Designing a Nanobody Against the Orphan Protein of Pseudoalteromonas tunicata

How does a binder hold a surface that is greasy in the middle and charged around the edge? The target, the Orphan protein from Pseudoalteromonas tunicata, presents such a site: isoleucines and a phenylalanine on its helices, with acidic and basic side chains close by. The greasy part calls for nonpolar contact, while the charges call for partners of opposite sign. The structures and the binding outcomes here are all computed from models, and no experiment has tested them.

Target sequence: MSIAMASVMFCFNNLNKLQALTLQREVQSARYLQQNSTTQSPALFSGQIPLYEGQIDDIISFFIKQQLSVEQCQIVISGQKLQSSDGSTEPTVLPVPNIVNHMLKHIDCTLIIER

Starting nanobody sequence: QVQLQESGGGTVQPGGSLKLSCSAAPEFTLSLHPVGWFRQAPGQEREFVAGINPGSDKTYYADSVKGRFTISRDNAMNAVYLQMNSVKAEDTAVYYCAAPVSRRERSGSSPSWYWGQGTQVTVSS

Predicted starting complex, target first:
Amino acid sequence: MSIAMASVMFCFNNLNKLQALTLQREVQSARYLQQNSTTQSPALFSGQIPLYEGQIDDIISFFIKQQLSVEQCQIVISGQKLQSSDGSTEPTVLPVPNIVNHMLKHIDCTLIIER
Amino acid sequence: QVQLQESGGGTVQPGGSLKLSCSAAPEFTLSLHPVGWFRQAPGQEREFVAGINPGSDKTYYADSVKGRFTISRDNAMNAVYLQMNSVKAEDTAVYYCAAPVSRRERSGSSPSWYWGQGTQVTVSS
């Protein structure tokens, strides 16, 4: 059994440009990237926030102000040790970080585990 | 399904005060959810007014109401309030409270937010 070291991100998907700029201004350490081709209209952005306790209130505030849906939100857990050896069938044990539980109490969104 | 109920609307003179209430049935505990007040004047898009976060009870306001309106929560009453002071003609609107729908509470056609019916606030002399 291996215990993975993981990073945790909170993401807002399908933001318009004004929302993405607002997120970067209002939530510490937030960044954004464009989700779709630059030739497609309208442009949509993914807001990405390293998830720590100090950011929870600002994430919730942005969510309310922008009237976002829970389907636009996700928590992404990733890390190098989440990947199995080639051909391995042994499970990887990931203790759920407390910050994930705290965030889900307020915005009950999708949890994604990246391998 | 959750139903939110606004009350307390009415006619108020400029410079006056009014207190709006948002309540929910006991099965929807408002103190566990983000709650926002929004307003919509005829022909306008609905706009954010004030919000309160669960847990910390941190509050947020639109610039247009900052210093004049106060959002608060009463957990015993399962209610959220909007105290409106120093009201102006531009505050005339239908006011709605809203809270996001949990993924566990949604069916495929359910809205992403629960909204009340709204309560009319009219500022006139």
């Amino acid at each position: 059994m291996s215990i993975a070291m993981a990073s945790v991100m909170f993401c807002f998907n399908n933001l318009n440009k004004l929302q993405a700029l607002t997120l970067q201004r209002e939530v510490q350490s937030a960044r954004y990237l464009q989700q779709n081709s630059t030739t497609q209209s309208p442009a949509l952005f993914s807001g990405q926030i390293p998830l720590y306790e100090g950011q929870i209130d600002d994430i919730i505030s942005f969510f309310i102000k922008q009237q976002l849906s829970v389907e636009q939100c996700q928590i992404v857990i990733s890390g190098q040790k989440l990947q199995s050896s080639d051909g391995s069938t042994e499970p990887t044990v990931l203790p759920v970080p407390n910050i994930v539980n705290h965030m889900l109490k307020h915005i009950d969104c999708t949890l994604i585990i990246e391998r | 399904q959750v139903q939110l109920q606004e009350s307390g609307g009415g006619t108020v003179q400029p410079g006056g005060s009014l207190k709006l209430s948002c309540s929910a049935a006991p099965e929807f505990t408002l103190s566990l959810h983000p709650v926002g007040w929004f307003r919509q004047a005829p022909g306008q898009e609905r706009e954010f007014v004030a919000g309160i976060n669960p847990g910390s009870d941190k509050t947020y306001y639109a610039d247009s109401v900052k210093g004049r309106f106060t959002i608060s929560r009463d957990n015993a009453m399962n209610a959220v309030y909007l105290q409106m002071n120093s009201v102006k003609a531009e505050d005339t609107a239908v006011y709605y409270c809203a809270a996001p729908v949990s993924r566990r509470e949604r069916s495929g056609s359910s809205p992403s937010w629960y909204w009340g019916q709204g309560t009319q606030v009219t500022v006139s002399s």

Residues are counted sequentially along each chain, not by an antibody numbering scheme. In the starting model, the binder's Pro34, Phe38, Phe48, Tyr60, Pro100 and Trp113 cover the target's Ile60, Ser61, Phe63, Ile64, Lys65 and Gln67. Around them, the binder's Asn53, Ser56 and Lys58 meet the target's Asp57 and Asp58, Arg103 and Arg104 reach Asp108, and Arg106 pairs with Glu71.

Problem: Trial 1 makes Lys58Leu + Pro100Leu + Ser112Val. Binder Lys58 packs on the target's Asp57 and forms a salt bridge with Asp58, Pro100 packs on Phe63, and Ser112 only grazes Ser69 and Glu71. Does more grease help here?

Solution: No; predicted binding is far weaker, and the start remains the running best. The model settles on no reliable pose, so there are no new contacts to interpret. Losing a positive charge beside two aspartates may contribute, but the three substitutions cannot be separated.

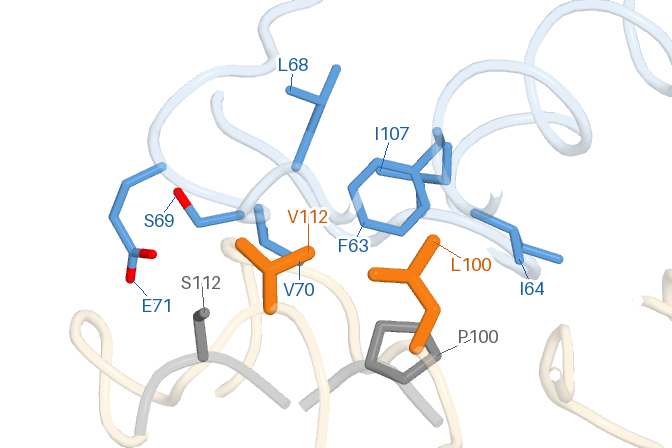
Lys58Leu + Pro100Leu + Ser112Val: a close-up of Pro100Leu and Ser112Val laid onto the earlier design's pose, with old side chains gray, new ones orange and target residues, including Phe63, Ser69 and Glu71, blue. Throughout, dashed lines are the polar contacts of just the one model drawn; the discussion ignores those that don't recur across predictions.

Problem: Trial 2 tests Leu32Glu + Gly36Tyr + Pro54Tyr on the same start. Leu32 lies at the margin of the target's Lys105, Gly36 at the margin of Ile64, and Pro54 packs on Ile60 and His106. Can a new acid and two aromatic rings find partners?

Solution: The variant underperforms in silico by a large margin, and the running best stands. Again the predicted pose is unreliable. Two bulky rings may be hard to fit into a close interface, though nothing here shows which substitution does the harm.

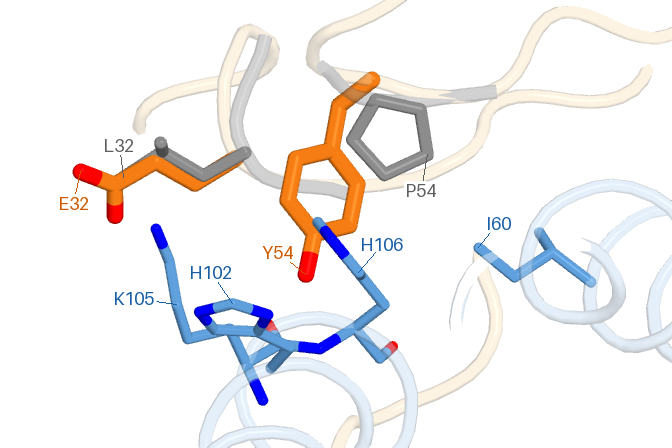
Leu32Glu and Pro54Tyr laid onto the earlier design's pose, near the target's Ile60, Lys105 and His106.

Problem: Trial 3 makes Pro34Ile + Val35Met. Pro34 packs on the target's Ile60 and Ile64, while its neighbor Val35 has no steady contact. What might a different nonpolar pair do beside this greasy helix?

Solution: Predicted affinity increases, and both substitutions carry forward in a new running best. Ile34 now packs on Phe63 and Ile64, while Met35 still touches nothing steadily. Nearby, Lys58 pairs with Asp57, Tyr60 gains a hydrogen bond to Asp57, and Asn53 and Ser56 lose theirs. Isoleucine's nonpolar side chain plausibly suits the patch, but Met35 came with it.

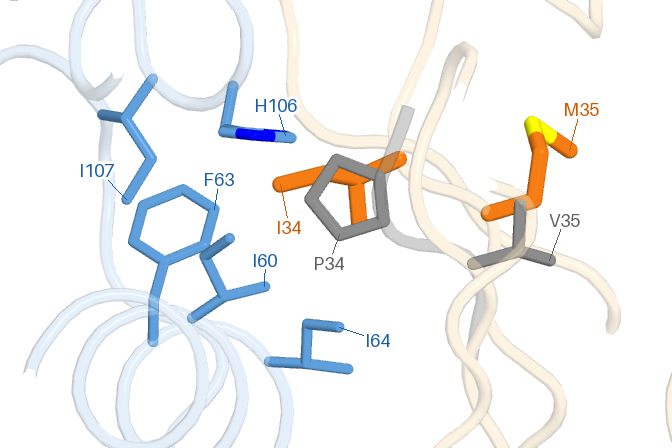
Pro34Ile and Val35Met beside the target's Ile60, Phe63 and Ile64.

Problem: Trial 4 places three leucines on the running best: Asn53Leu + Lys58Leu + Ser112Leu. Asn53 packs on the target's Ile60 and His106, Lys58 packs on and pairs with Asp57, and Ser112 packs on Ser69. Which matters more here, grease or charge?

Solution: Predicted binding is weaker, so the running best is unchanged. Leu53 and Leu112 keep their predecessors' contacts, but Leu58 hardly meets Asp57. An uncharged side chain cannot replace lysine's salt bridge, which may explain part of the loss.

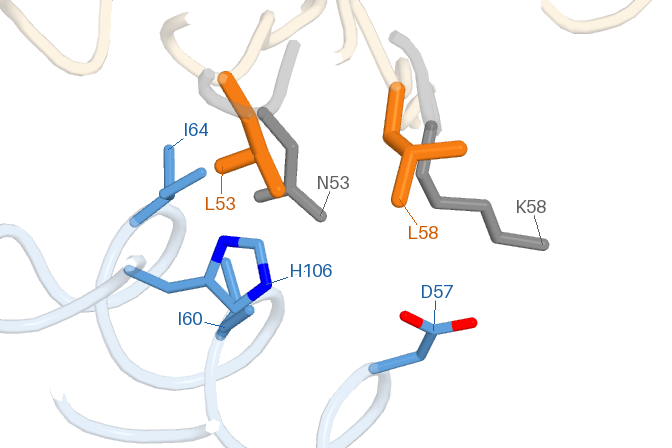
Asn53Leu and Lys58Leu near the target's Asp57, Ile60 and His106.

Problem: Trial 5 combines Pro100Ile + Arg103His. Pro100 packs on the target's Phe63. Arg103 forms a salt bridge with Asp108, hydrogen-bonds to that residue's backbone and packs on Cys109. Is histidine an adequate stand-in for arginine?

Solution: The pair fares far worse in the predictions and is dropped. Ile100 still packs on Phe63, but His103 turns to Val70 and Glu71, with a hydrogen bond to the latter. Arg104 packs on Asp108, yet the salt bridge from position 103 is gone, a likely part of the cost.

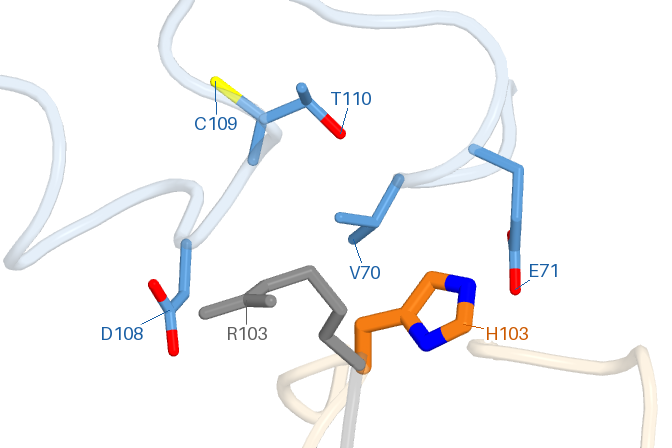
Arg103His near the target's Val70, Glu71, Asp108 and Cys109.

Problem: Trial 6 isolates one position with Lys58Arg. Lys58 packs on the target's Asp57 and forms a salt bridge with it. If the charge stays, does the shape of the group carrying it matter?

Solution: Hardly at all: predicted affinity is about the same, and the running best keeps Lys58. Arg58 makes the same packing contact and the same salt bridge. Either positive side chain appears able to answer this aspartate.

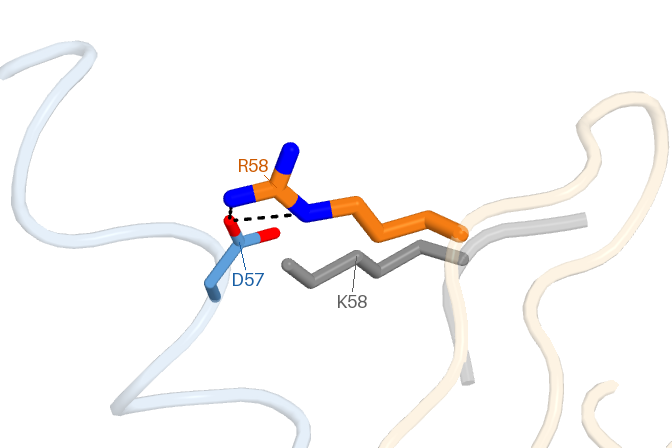
Lys58Arg facing the target's Asp57.

Problem: Trial 7 makes a single substitution, Asn53His. Asn53 packs on the target's Ile60 and His106. Would an aromatic ring that can also hydrogen-bond do more?

Solution: In silico, it underperforms the running best, which stays in place. His53 keeps both packing contacts and even adds a hydrogen bond to His106. The contacts therefore do not explain the loss, and they warn against judging a design by counting its bonds.

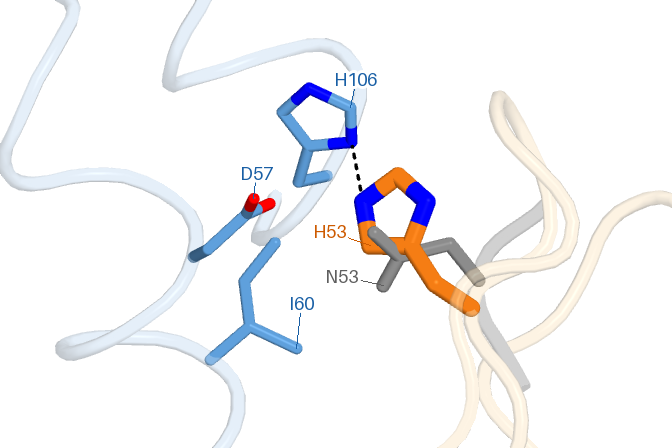
Asn53His near the target's Ile60 and His106.

Problem: Trial 8 makes Gly51Asn + Ser56Gly. Gly51 lies just within reach of the target's Ile64, and Ser56 has no steady contact in the running best. Is there room for a side chain at position 51?

Solution: Predicted binding is much weaker, and neither substitution is kept. Asn51 packs on Ile64, but Asn53 loses Ile60, Lys58 loses Asp57 and Tyr60 loses Ser61. Gly56 remains without contact. A larger, polar side chain against an isoleucine may be disturbing its neighbors.

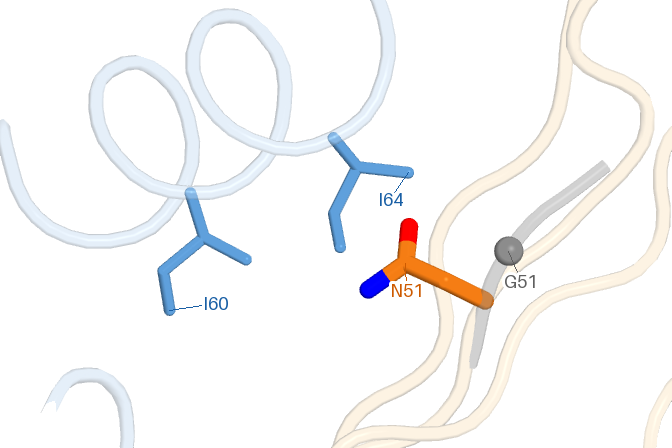
Gly51Asn beside the target's Ile60 and Ile64.

Problem: Trial 9 joins Gly51Ala + Asn53Tyr + Arg103Lys. Gly51 grazes the target's Ile64, Asn53 packs on Ile60 and His106, and Arg103 holds Asp108 and packs on Cys109. Can small steps at 51 and 103 accompany a large one at 53?

Solution: The combination is predicted to be far worse than the running best, which survives. Ala51 packs on Ile64, and Tyr53 retains both contacts. Lys103 hydrogen-bonds to Thr110 but no longer engages Asp108. That lost salt bridge is a plausible contributor, although the other two changes may share the blame.

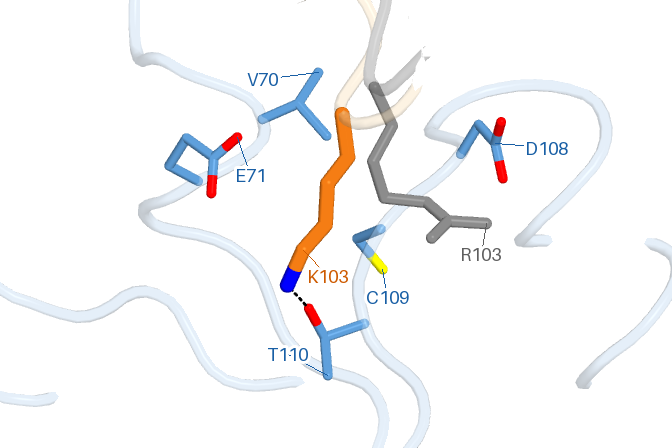
Arg103Lys near the target's Asp108, Cys109 and Thr110.

Problem: Trial 10 makes Gly51Phe + Tyr60Asn + Trp113Thr. Gly51 barely meets the target's Ile64. Tyr60 packs on Asp57, Ile60, Ser61 and Ile64 and hydrogen-bonds to Asp57. Trp113 packs on Phe63, Ile64 and Gln67 and hydrogen-bonds to the backbone of Gln67 and Leu68. Can one new ring pay for two lost ones?

Solution: Not in the model, where predicted affinity decreases sharply and the running best holds. Phe51 packs on Ile60, Ser61 and Ile64, but Asn60 keeps only a hydrogen bond to Ser61, and Thr113 has no steady contact. The whole pose shifts. Giving up two broad aromatic surfaces probably costs more than one returns.

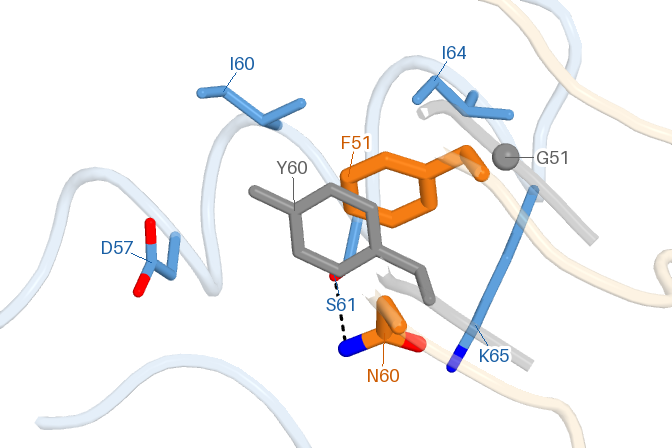
Gly51Phe and Tyr60Asn near the target's Asp57, Ile60, Ser61 and Ile64.

Problem: Trial 11 returns to the second loop with Asn53Tyr + Ser56Pro. Asn53 packs on the target's Ile60 and His106, and Ser56 touches nothing steadily. Does tyrosine serve better in this company?

Solution: Predicted binding is again weaker, leaving the running best as it was. Tyr53 keeps both packing contacts and gains a hydrogen bond to Asp57, while Pro56 makes no steady contact. Nothing in these contacts accounts for the decline.

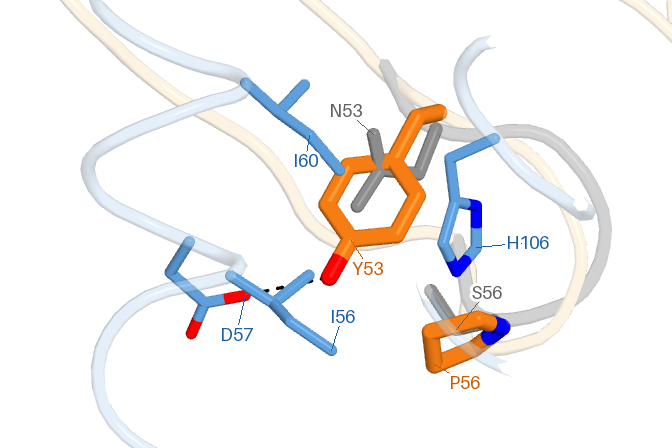
Asn53Tyr and Ser56Pro near the target's Asp57, Ile60 and His106.

Problem: Trial 12 makes Asn53Arg alone. Asn53 still packs on the target's Ile60 and His106, with Asp57 nearby. What does a long, positively charged side chain do in this spot?

Solution: This variant outperforms its parent in silico, and Arg53 joins Ile34 and Met35 in the new running best. It packs on Ile60 and His106 as asparagine did, and adds a salt bridge with Asp57. Opposite charges meeting, with no packing given up, is the likely reason.

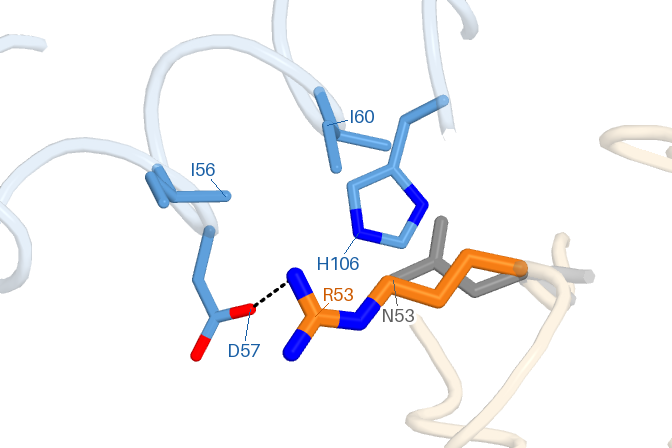
Asn53Arg near the target's Asp57, Ile60 and His106.

Problem: Trial 13 makes Pro54Ile + Ser56Gly + Ser109Gly. In the running best, Pro54 only brushes the target's Lys105 and His106, and neither serine has a steady contact. Is there anything to gain at this edge?

Solution: There is: predicted affinity rises, and all three substitutions enter the new running best. Ile54 packs on Lys105 and His106, while both glycines remain out of contact. Arg104 gains a salt bridge with Asp108, and Lys58 loses its own with Asp57 but still packs there. The larger nonpolar contact at 54 may help, though the glycines' share is unknown.

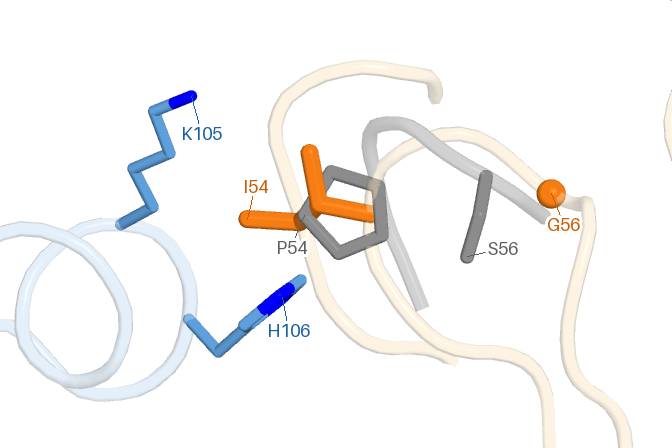
Pro54Ile and Ser56Gly near the target's Lys105 and His106.

Problem: Trial 14 makes Ser31Gly + Lys58Ser. Ser31 has no steady contact, and Lys58 now only packs on the target's Asp57. Is its charge still needed?

Solution: Apparently not much, since the predicted strength is about level and the running best is retained. Ser58 hydrogen-bonds to Asp57, and Gly31 touches nothing. Arg103 loses its salt bridge with Asp108. With Arg53 already facing Asp57, a small polar partner at 58 may suffice.

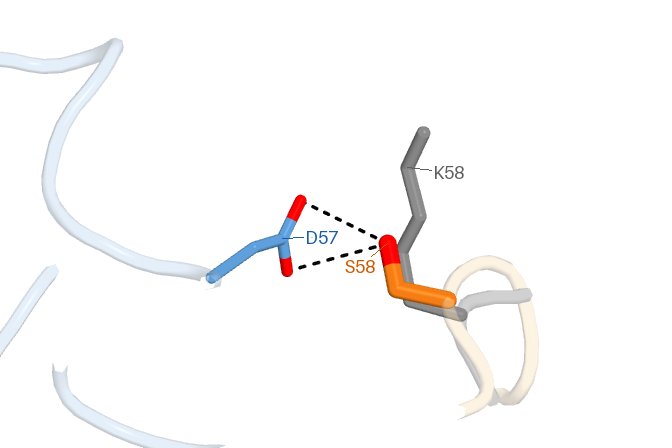
Lys58Ser facing the target's Asp57.

Problem: Trial 15 pairs Lys58Ser + Ser112Pro. Lys58 packs on the target's Asp57, and Ser112 packs on Ser69. Does a rigid proline change the balance?

Solution: Neither gain nor loss of note is predicted, and the running best stays. Ser58 again hydrogen-bonds to Asp57, and Pro112 still packs on Ser69. Arg104 loses its salt bridge with Asp108, with little apparent effect on the outcome.

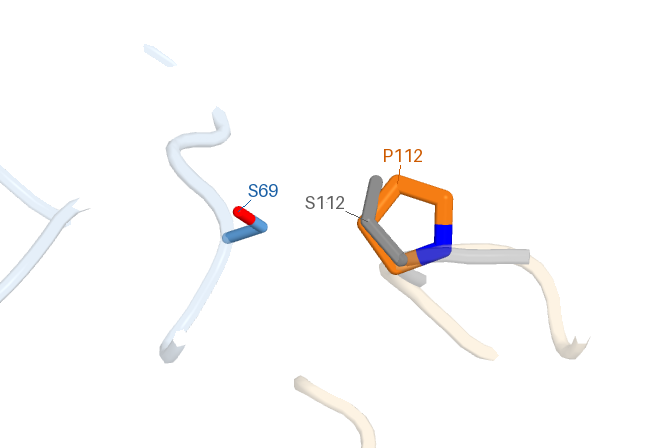
Lys58Ser + Ser112Pro, showing position 112 beside the target's Ser69.

Problem: Trial 16 makes Ser112Pro by itself. Ser112 packs on the target's Ser69. What does the proline do without a partner?

Solution: Very little: the variant is predicted to bind about as well as the running best, which is kept. Pro112 retains the contact with Ser69. Ile34 loses Ile60, and Arg104 loses its salt bridge with Asp108. The position seems tolerant of either small side chain.

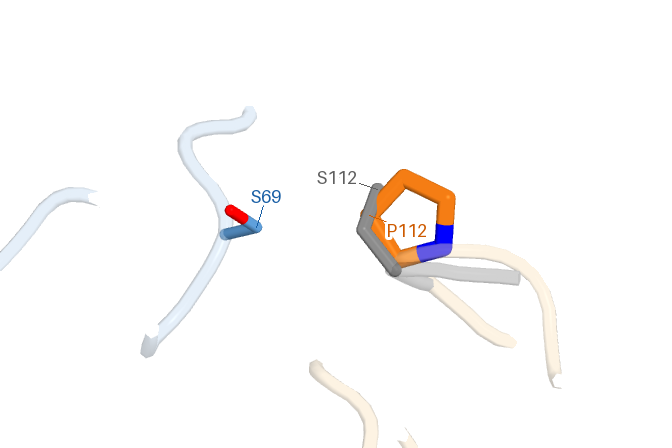
Ser112Pro alone, beside the target's Ser69.

Problem: Trial 17 makes Val101Ile + Arg103Val. Val101 grazes the target's Val70. Arg103 packs on Val70, Asp108 and Cys109, forms a salt bridge with Asp108 and hydrogen-bonds to its backbone. Could a nonpolar side chain live on the Val70 contact alone?

Solution: Predicted binding is weaker, and the running best is not replaced. Val103 does pack on Val70 but loses everything at Asp108 and Cys109, while Ile101 still only grazes Val70. Valine has no charge to offer the aspartate, which probably matters.

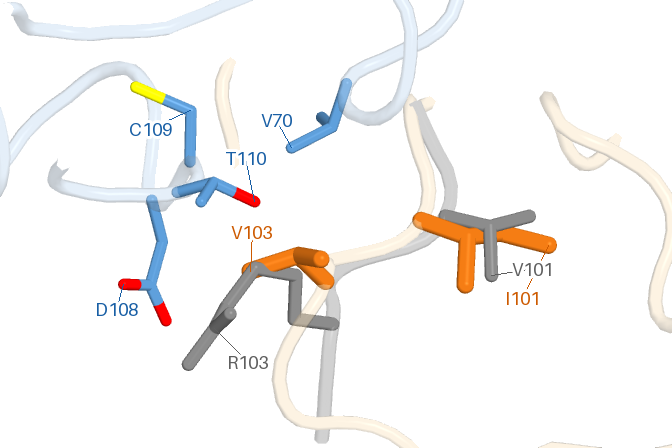
Val101Ile and Arg103Val near the target's Val70, Asp108 and Cys109.

The best design overall is therefore the one from trial 13, carrying Pro34Ile + Val35Met + Asn53Arg + Pro54Ile + Ser56Gly + Ser109Gly. Its predicted binding is far stronger than the start's.

Final nanobody sequence: QVQLQESGGGTVQPGGSLKLSCSAAPEFTLSLHIMGWFRQAPGQEREFVAGIRIGGDKTYYADSVKGRFTISRDNAMNAVYLQMNSVKAEDTAVYYCAAPVSRRERSGGSPSWYWGQGTQVTVSS

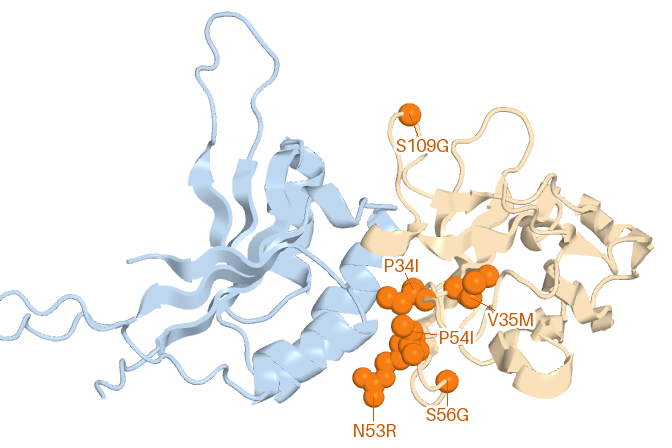
The whole final complex, with the target pale blue, the binder pale orange and the side chains that differ from the start shown as orange spheres.

What, then, does this target want from a binder? The predictions favor a nonpolar center. Ile34 covers Ile60, Phe63 and Ile64, though its benefit was seen only together with Met35. Tyr60 and Trp113 are best kept as broad aromatics, a lesson resting on one trial that removed both. Ile54 suits the edge at Lys105 and His106, with the same caution about its companions.

Around that center, the predictions favor positive charge facing the target's acids. Arg53, tested alone, is the clearest case: it pairs with Asp57 and still packs on its neighbors, whereas histidine alone, and leucine or tyrosine in company, fared worse. Arg103 should stay opposite Asp108, since histidine, lysine and valine all came with losses, each alongside other changes. At 58, lysine and arginine are interchangeable, and serine is tolerated once Arg53 is present; leucine appeared only in weaker combinations.

What should be avoided? Keep Gly51, because alanine, asparagine and phenylalanine there all belonged to much weaker variants, though never alone. Position 112 accepts serine or proline and offers little to gain. Finally, do not trust an added contact by itself: several variants gained one and were still predicted to bind less well.